Student: The starting design is a 90-residue minibinder against the DNA primase/polymerase bifunctional N-terminal domain-containing protein from Streptomycetaceae.

Target: MTLHQASESAGALLLAALGTSAGTTYPRAPRLWATGHVLDAVIVADRLGIEAVDWYRRLGSQAPPSVIDHQARKVAFLIAPVGEPFFAGALTVLRGDVPYRYLSTGGYLVVPGLGVETGDRYQWLSKPTEESTLDRDAVAVLTVHLLIALRNLSAAAEGTGDE

Starting binder: MSLEEELEEAIEEFQKLKVEFALTAEEVERRLDEIERLLKGRAKRKFKAIRKEKKAGEIALLDLFVAFLDGDPEVALAVIREFERERRRR

Predicted starting complex, target first:
């Protein structure tokens, strides 16, 4: 029974929590979400996050839920609460050096509502779905996509200078 | 100055700090202190009253904080007015 429940709950729990308007005057407004229990967050530069999500799409894979802050020019990936040592260890195994900020217990992230709002500061770069998987394997897959994205952005920057 | 105008001025100044959407609890507390310093008059007194409340004030305080992050004085005003209505009904 527990294995069946564990596999189907993460994306559905996130969607249910985001859909609740309890305690807010404007249910479509962004909310402050505490990290460390249901999810952790990995924050990267916006270009890196956008490129990583593009690679998920190119490869036919489901990107993790991700939020862009257009003003700060950052993307936050919403992941399983695996803790920074696990995430950093996965990057080390891949010999990657990705600039990031990690939020877990004691952290907060601004998360937009599920509505689509153009011109808003906070937007879903990748929306959560019931199929969104917030487990350790999804975190490891994220590190791979971040490294692919970083290498492609670095290659493009060097190629621009050759012309 | 009206309450809305006091909020607008503080939000405008707060926006210059370029606070990111990802914060620690310590950063949230520091930014709440900065909002309180930037507020004047009635808006400052109302903000202080919200910070003193336990459970109910905590919800309103975080909603107000996000309104400052988002640069939205209309939402900030609405949060304060809703908090005051709820206090009067207790």
């Amino acid at each position: 029974m527990t294995l069946h429940q564990a596999s189907e709950s993460a994306g559905a729990l996130l969607l249910a929590a985001l859909g609740t308007s309890a305690g807010t005057t404007y249910p479509r407004a962004p909310r402050l979400w505490a990290t460390g229990h249901v999810l952790d967050a990995v924050i990267v530069a916006d270009r890196l996050g956008i490129e990583a999500v593009d690679w998920y799409r190119r490869l036919g894979s489901q990107a993790p839920p991700s939020v862009i802050d257009h003003q700060a020019r950052k993307v936050a990936f919403l992941i399983a609460p695996v803790g920074e040592p696990f995430f950093a260890g996965a990057l080390t195994v891949l010999r990657g050096d990705v600039p990031y900020r990690y939020l877990s217990t004691g952290g907060y992230l601004v998360v937009p509502g599920l509505g689509v709002e153009t011109g808003d500061r906070y937007q879903w770069l990748s929306k959560p779905t019931e199929e969104s998987t917030l487990d350790r394997d999804a975190v490891a897959v994220l590190t791979v996509h971040l490294l692919i994205a970083l290498r492609n952005l670095s290659a493009a920057a060097e190629g621009t200078g050759d012309e | 100055m009206s309450l809305e105008e006091e909020l607008e001025e503080a939000i405008e100044e707060f926006q210059k700090l370029k606070v990111e959407f990802a914060l620690t609890a310590e950063e949230v507390e520091r930014r709440l202190d900065e909002i309180e310093r930037l507020l004047k008059g009635r808006a400052k007194r109302k903000f202080k009253a919200i910070r003193k409340e336990k459970k109910a004030g905590e919800i309103a305080l975080l909603d107000l904080f996000v309104a400052f992050l988002d640069g939205d004085p209309e939402v900030a005003l609405a949060v304060i007015r809703e908090f005051e209505r709820e206090r009067r009904r207790r």

How does it sit?

Tutor: Every structure and binding effect here is a model's prediction, with no laboratory measurement behind it. The binder's Phe21 nestles among the target's Val67, Ala76, Leu109, Val110 and Tyr122. The backbones of binder Phe21, Leu23 and Ala25 hydrogen-bond to those of target Val110, Tyr108 and Gly106. The binder's fourth helix covers target Pro30 and Leu32, and its fifth reaches Tyr26.

Student: What happens with p.Leu23Met and p.Leu69Lys? The binder's strand residue Leu23 pairs with target Tyr108, and Leu69, in the fourth helix, makes a backbone hydrogen bond to target Arg121.

Tutor: They are expected to reduce affinity sharply. Met23 keeps the pairing. Lys69 touches target Val110 and hydrogen-bonds to Tyr122, but brings positive charge near Arg121, so repulsion may contribute.

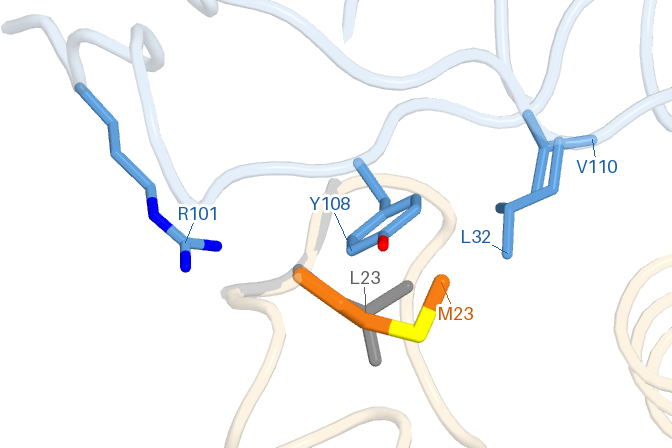
The p.Leu23Met site near target Leu32, Arg101, Tyr108 and Val110, with the old side chain gray, the new one orange and target residues blue. Here and below, any dashes link polar atoms that lie close in one sampled model; some don't hold up in repeat predictions, and the text doesn't count them.

Student: How about p.Lys18Asn with p.Asp70Asn? The binder's loop residue Lys18 has no lasting contact, while Asp70, in the fourth helix, rests against target Pro30 and Tyr122.

Tutor: This pair is expected to help, and becomes the current lead. Asn18 hydrogen-bonds to target Gln71, Asn70 keeps the packing, and binder Glu20 gains a salt bridge to target Arg101. Neutral amides may suit both spots, though the credit can't be divided.

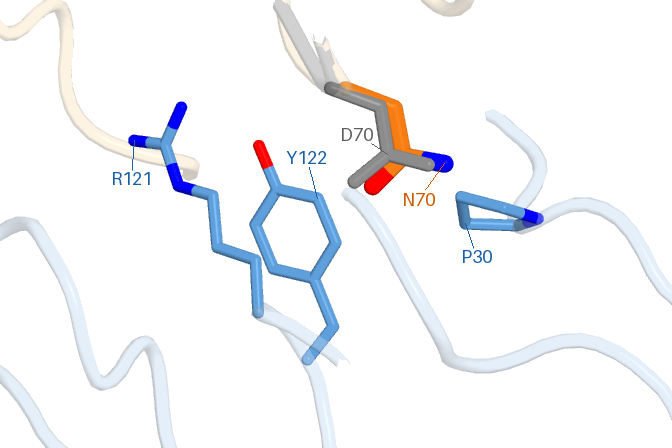
The p.Asp70Asn site with target Pro30, Arg121 and Tyr122.

Student: In the binder's second helix, Ala25 bonds to the backbone of target Gly106, and Val28 touches target Tyr108. What do p.Ala25Lys and p.Val28Leu do?

Tutor: They are expected to hurt. The old contacts survive, Lys25 reaches target Tyr108, and Leu28 adds target Leu32. Those additions don't explain the setback, though larger side chains may fit less comfortably here.

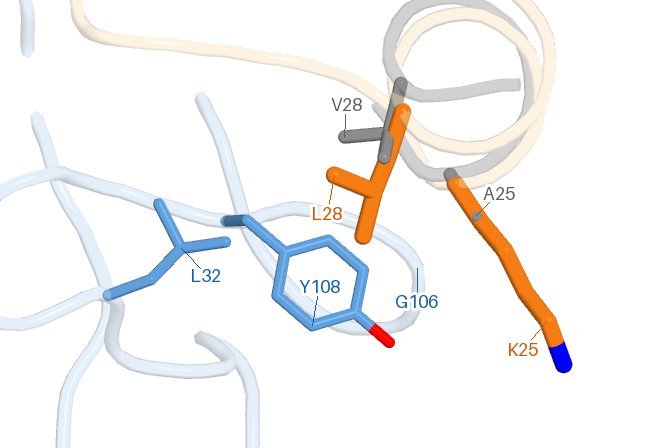
The p.Ala25Lys and p.Val28Leu substitutions beside target Leu32, Gly106 and Tyr108.

Student: Suppose p.Ala25Ile, at that same Gly106 contact, comes with p.Gln15Glu. Gln15, in the binder's first helix, only grazes target Gln71 and Arg121.

Tutor: Expect much lower affinity. Glu15 brushes only Gln71, while Ile25 keeps its backbone bond and leans on target Tyr108. The contacts show no clear cause, but bulk at position 25 is again a suspect.

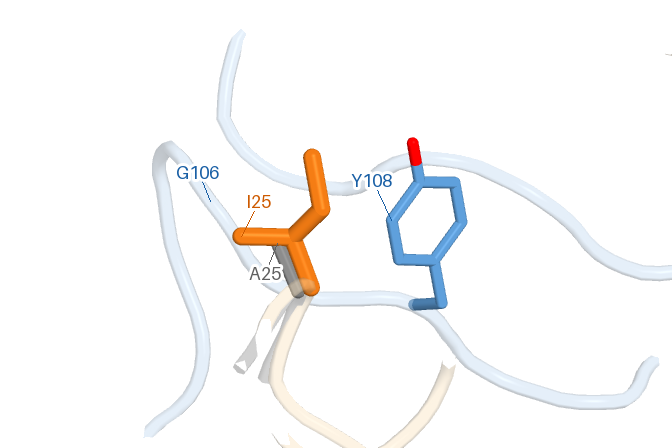
The p.Ala25Ile site with target Gly106 and Tyr108.

Student: And p.Leu23Tyr with p.Glu27Arg? Binder Leu23 pairs with target Tyr108, and Glu27, in the second helix, lightly touches target Arg101 in the current lead.

Tutor: That variant is expected to hurt badly. Tyr23 still pairs, but Arg27 sits near the like-charged Arg101, probably repelling it. The binder also loses Glu20's salt bridge, Asn18's bond to target Gln71 and Phe21's backbone bond to target Asp69.

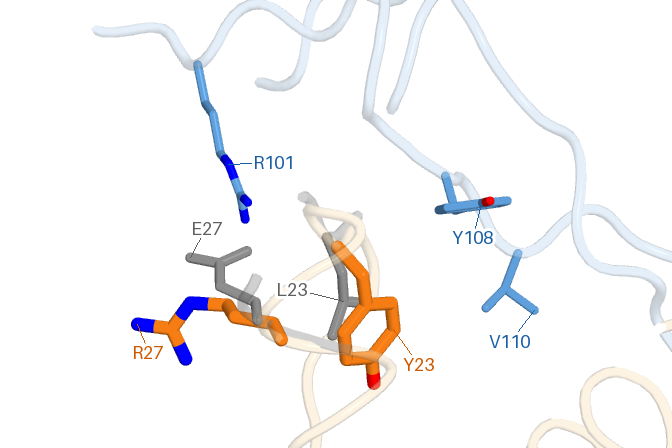
The p.Leu23Tyr and p.Glu27Arg substitutions near target Arg101, Tyr108 and Val110.

Student: What about p.Leu62Val and p.Leu69Met in the fourth helix? Binder Leu62 lies against target Leu32, and Leu69 has its backbone bond to target Arg121.

Tutor: Together they are expected to enhance affinity, so both join the current lead. Each keeps its contact. Elsewhere, binder Gln15 bonds to target Gln71, Glu20 meets target Lys74 and Val79 meets target Tyr26, while Val66 leaves target Arg31. A smaller valine and a flexible methionine may let the helix settle better.

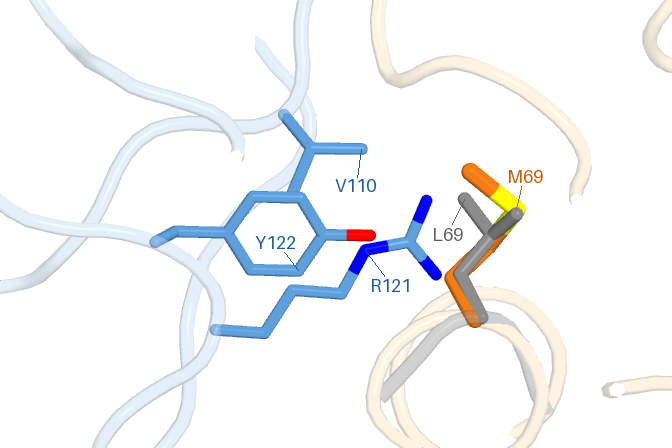
The p.Leu69Met site with target Val110, Arg121 and Tyr122.

Student: Binder Gln15 now bonds to target Gln71, and the loop's Glu20 touches target Lys74 and forms a salt bridge with Arg101. How do p.Gln15Asn and p.Glu20Arg fare?

Tutor: A large drop in affinity is expected. Asn15 reaches Gln71 through a backbone bond, and Arg20 replaces the salt bridge with a like charge near Arg101. The charge reversal is the likelier cause.

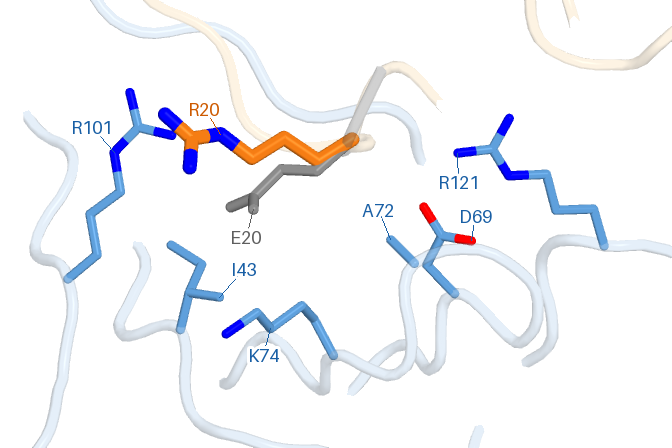
The p.Glu20Arg site amid target Asp69, Lys74, Arg101 and Arg121.

Student: Take p.Gln15Met, at the Gln71 contact, with p.Phe21Trp. Binder Phe21 fills the largely hydrophobic pocket and makes backbone bonds to target Asp69 and Val110.

Tutor: These are expected to hurt considerably. Met15 has a backbone bond to Gln71. Trp21 picks up target Ile68, but loses both backbone bonds and its packing against target Lys74, Val75 and Val110. The larger ring probably pushes the loop out of position.

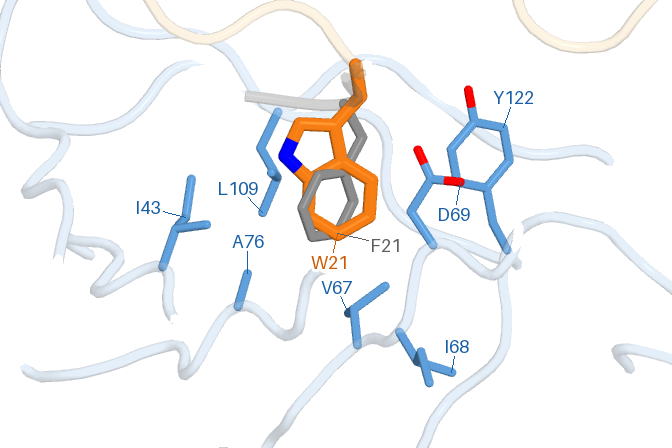
The p.Phe21Trp site among target Val67, Ile68, Asp69, Ala76, Leu109 and Tyr122.

Student: What if p.Leu23Thr and p.Met69Thr put threonine at the binder's backbone contacts with target Tyr108 and Arg121?

Tutor: Affinity is expected to fall steeply. No reliable bound arrangement emerges, so new contacts can't be described. Threonine is short, polar and less suited to helices, which might undermine the fold or its fit.

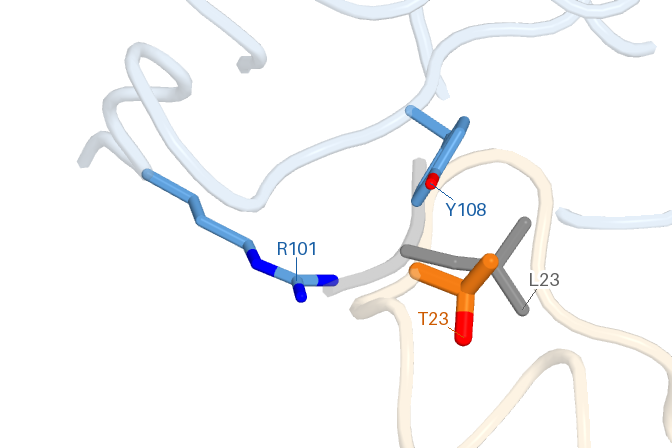
The p.Leu23Thr site with target Arg101 and Tyr108.

Student: In the binder's fifth helix, Val75 and Ala78 touch target Tyr26, and Ala78 also makes a backbone bond to it. What comes of p.Val75Met and p.Ala78Val?

Tutor: The expectation is that they hurt. Both still touch Tyr26, with Met75 adding target Ala29 and Val78 adding target Thr25. The backbone bond disappears, perhaps because extra bulk shifts the helix.

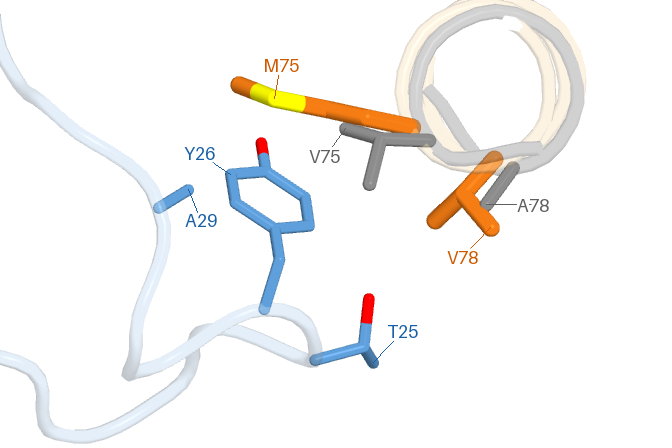
The p.Val75Met and p.Ala78Val substitutions beside target Thr25, Tyr26 and Ala29.

Student: How does p.Phe21Pro with p.Ala25Lys turn out? Those replace the binder's pocket residue and its link to target Gly106.

Tutor: They are expected to reduce affinity greatly, and the binder's placement becomes uncertain. Proline lacks both the aromatic ring and a backbone NH for hydrogen bonding, a plausible cause, although Lys25 may contribute.

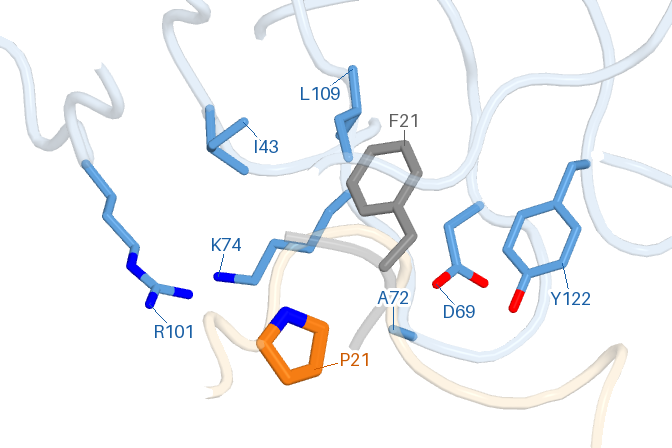
The p.Phe21Pro variant overlaid on the earlier design's pose, near target Ile43, Asp69, Leu109 and Tyr122.

Student: And p.Leu23Phe with p.Val75Tyr, where binder Leu23 pairs with target Tyr108 and binder Val75 touches target Tyr26?

Tutor: Lower affinity is expected. Both contacts persist, and Tyr75 adds target Ala29. However, binder Phe21 loses its bond to target Asp69 and its contact with target Val75, while binder Ala22 leaves target Ile43. The added rings may unseat this central stretch.

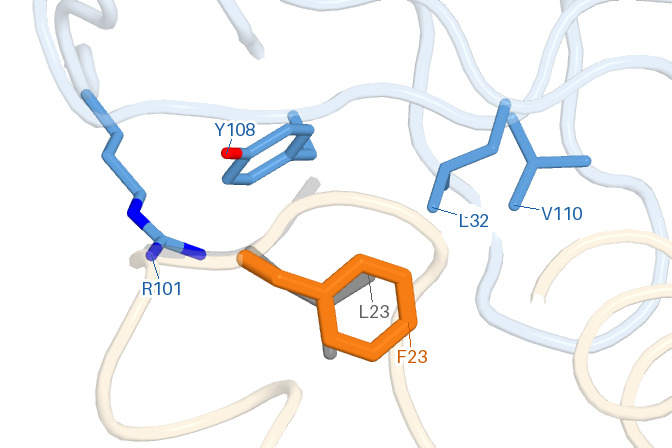
The p.Leu23Phe site near target Leu32, Arg101, Tyr108 and Val110.

Student: Binder Val62 rests on target Leu32, and Met69 bonds through its backbone to target Arg121. What follows from p.Val62Asn and p.Met69Ala?

Tutor: This combination is expected to hurt. Those contacts remain and some packing appears elsewhere, but binder Gln15 loses its bond to target Gln71, and Glu20 leaves target Lys74. Polar asparagine is probably a poor partner for leucine, and alanine may be too small.

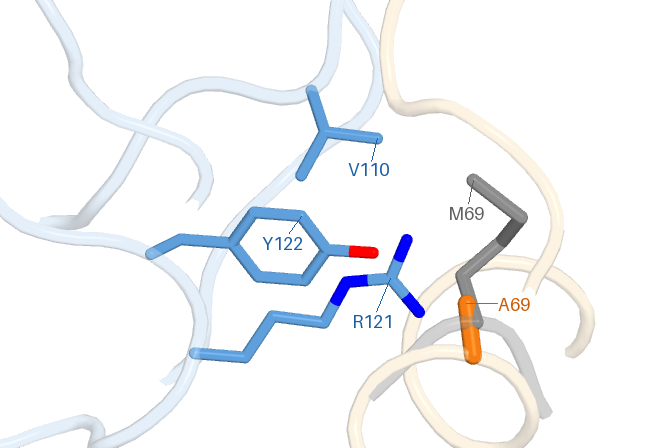
The p.Met69Ala site with target Val110, Arg121 and Tyr122.

Student: What about p.Glu27Asp and p.Phe65Tyr? Binder Glu27 forms a salt bridge with target Arg101 in the current lead, and Phe65, in the fourth helix, touches target Leu32.

Tutor: Though chemically modest, they are expected to hurt severely, leaving no trustworthy pose. Aspartate may fall short of Arg101, or tyrosine's hydroxyl may suit the hydrophobic patch poorly.

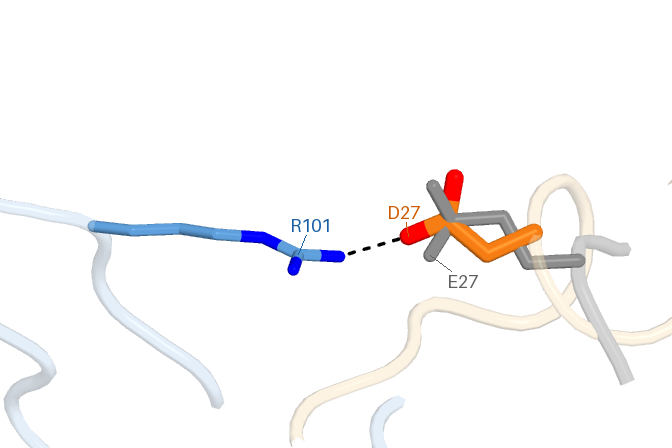
The p.Glu27Asp site with target Arg101.

Student: How about p.Glu20Val with p.Met69Lys? Binder Glu20 engages target Lys74 and Arg101, and Met69 bonds to target Arg121.

Tutor: Expect a major loss of affinity, with no dependable placement on the target. Valine cannot make the salt bridge, and lysine could again bring positive charge near Arg121. Either might be responsible.

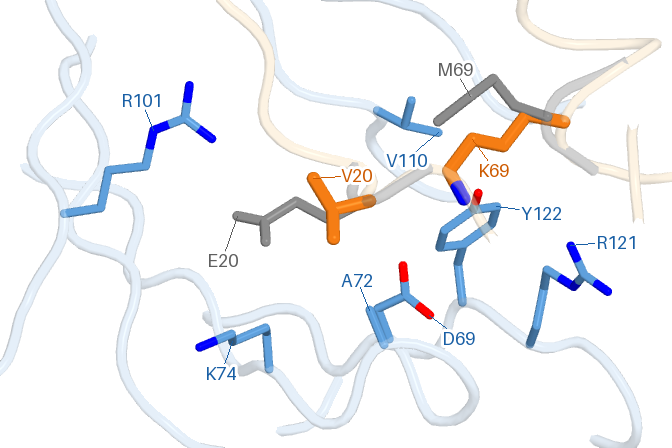
The p.Glu20Val and p.Met69Lys substitutions near target Lys74, Arg101, Val110, Arg121 and Tyr122.

Student: Which design comes out best overall?

Tutor: The one carrying p.Lys18Asn, p.Leu62Val, p.Leu69Met and p.Asp70Asn. It is expected to have higher affinity than the start, and its interface is predicted with confidence.

Final binder: MSLEEELEEAIEEFQKLNVEFALTAEEVERRLDEIERLLKGRAKRKFKAIRKEKKAGEIALVDLFVAFMNGDPEVALAVIREFERERRRR

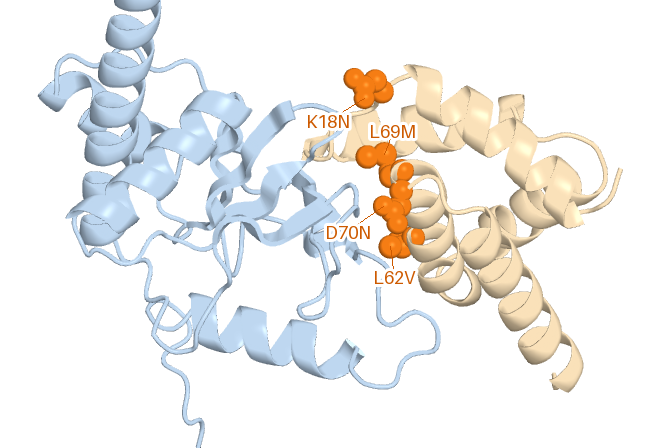
The final complex, with the target pale blue, the binder pale orange and side chains that differ from the start as orange spheres.

Student: So what does this target want from a binder?

Tutor: Substitutions came in pairs, so single-position preferences are inferences. The predictions favor binder Phe21 in the pocket, with Leu23 and a small Ala25 continuing the backbone pairing. They favor Glu20 and Glu27 facing target Arg101, and the amides Gln15 and Asn18 at target Gln71. In the binder's fourth helix, they favor hydrophobic Val62 and Phe65 against target Leu32, uncharged Met69 near target Arg121, and Asn70 against target Pro30 and Tyr122. Compact binder residues at 75 and 78 appear to suit target Tyr26.

They disfavor positive charge at binder positions 20, 27 and 69, tryptophan or proline at 21, replacing Leu23, and extra bulk at 25, 75 or 78, even when that bulk touches more of the target.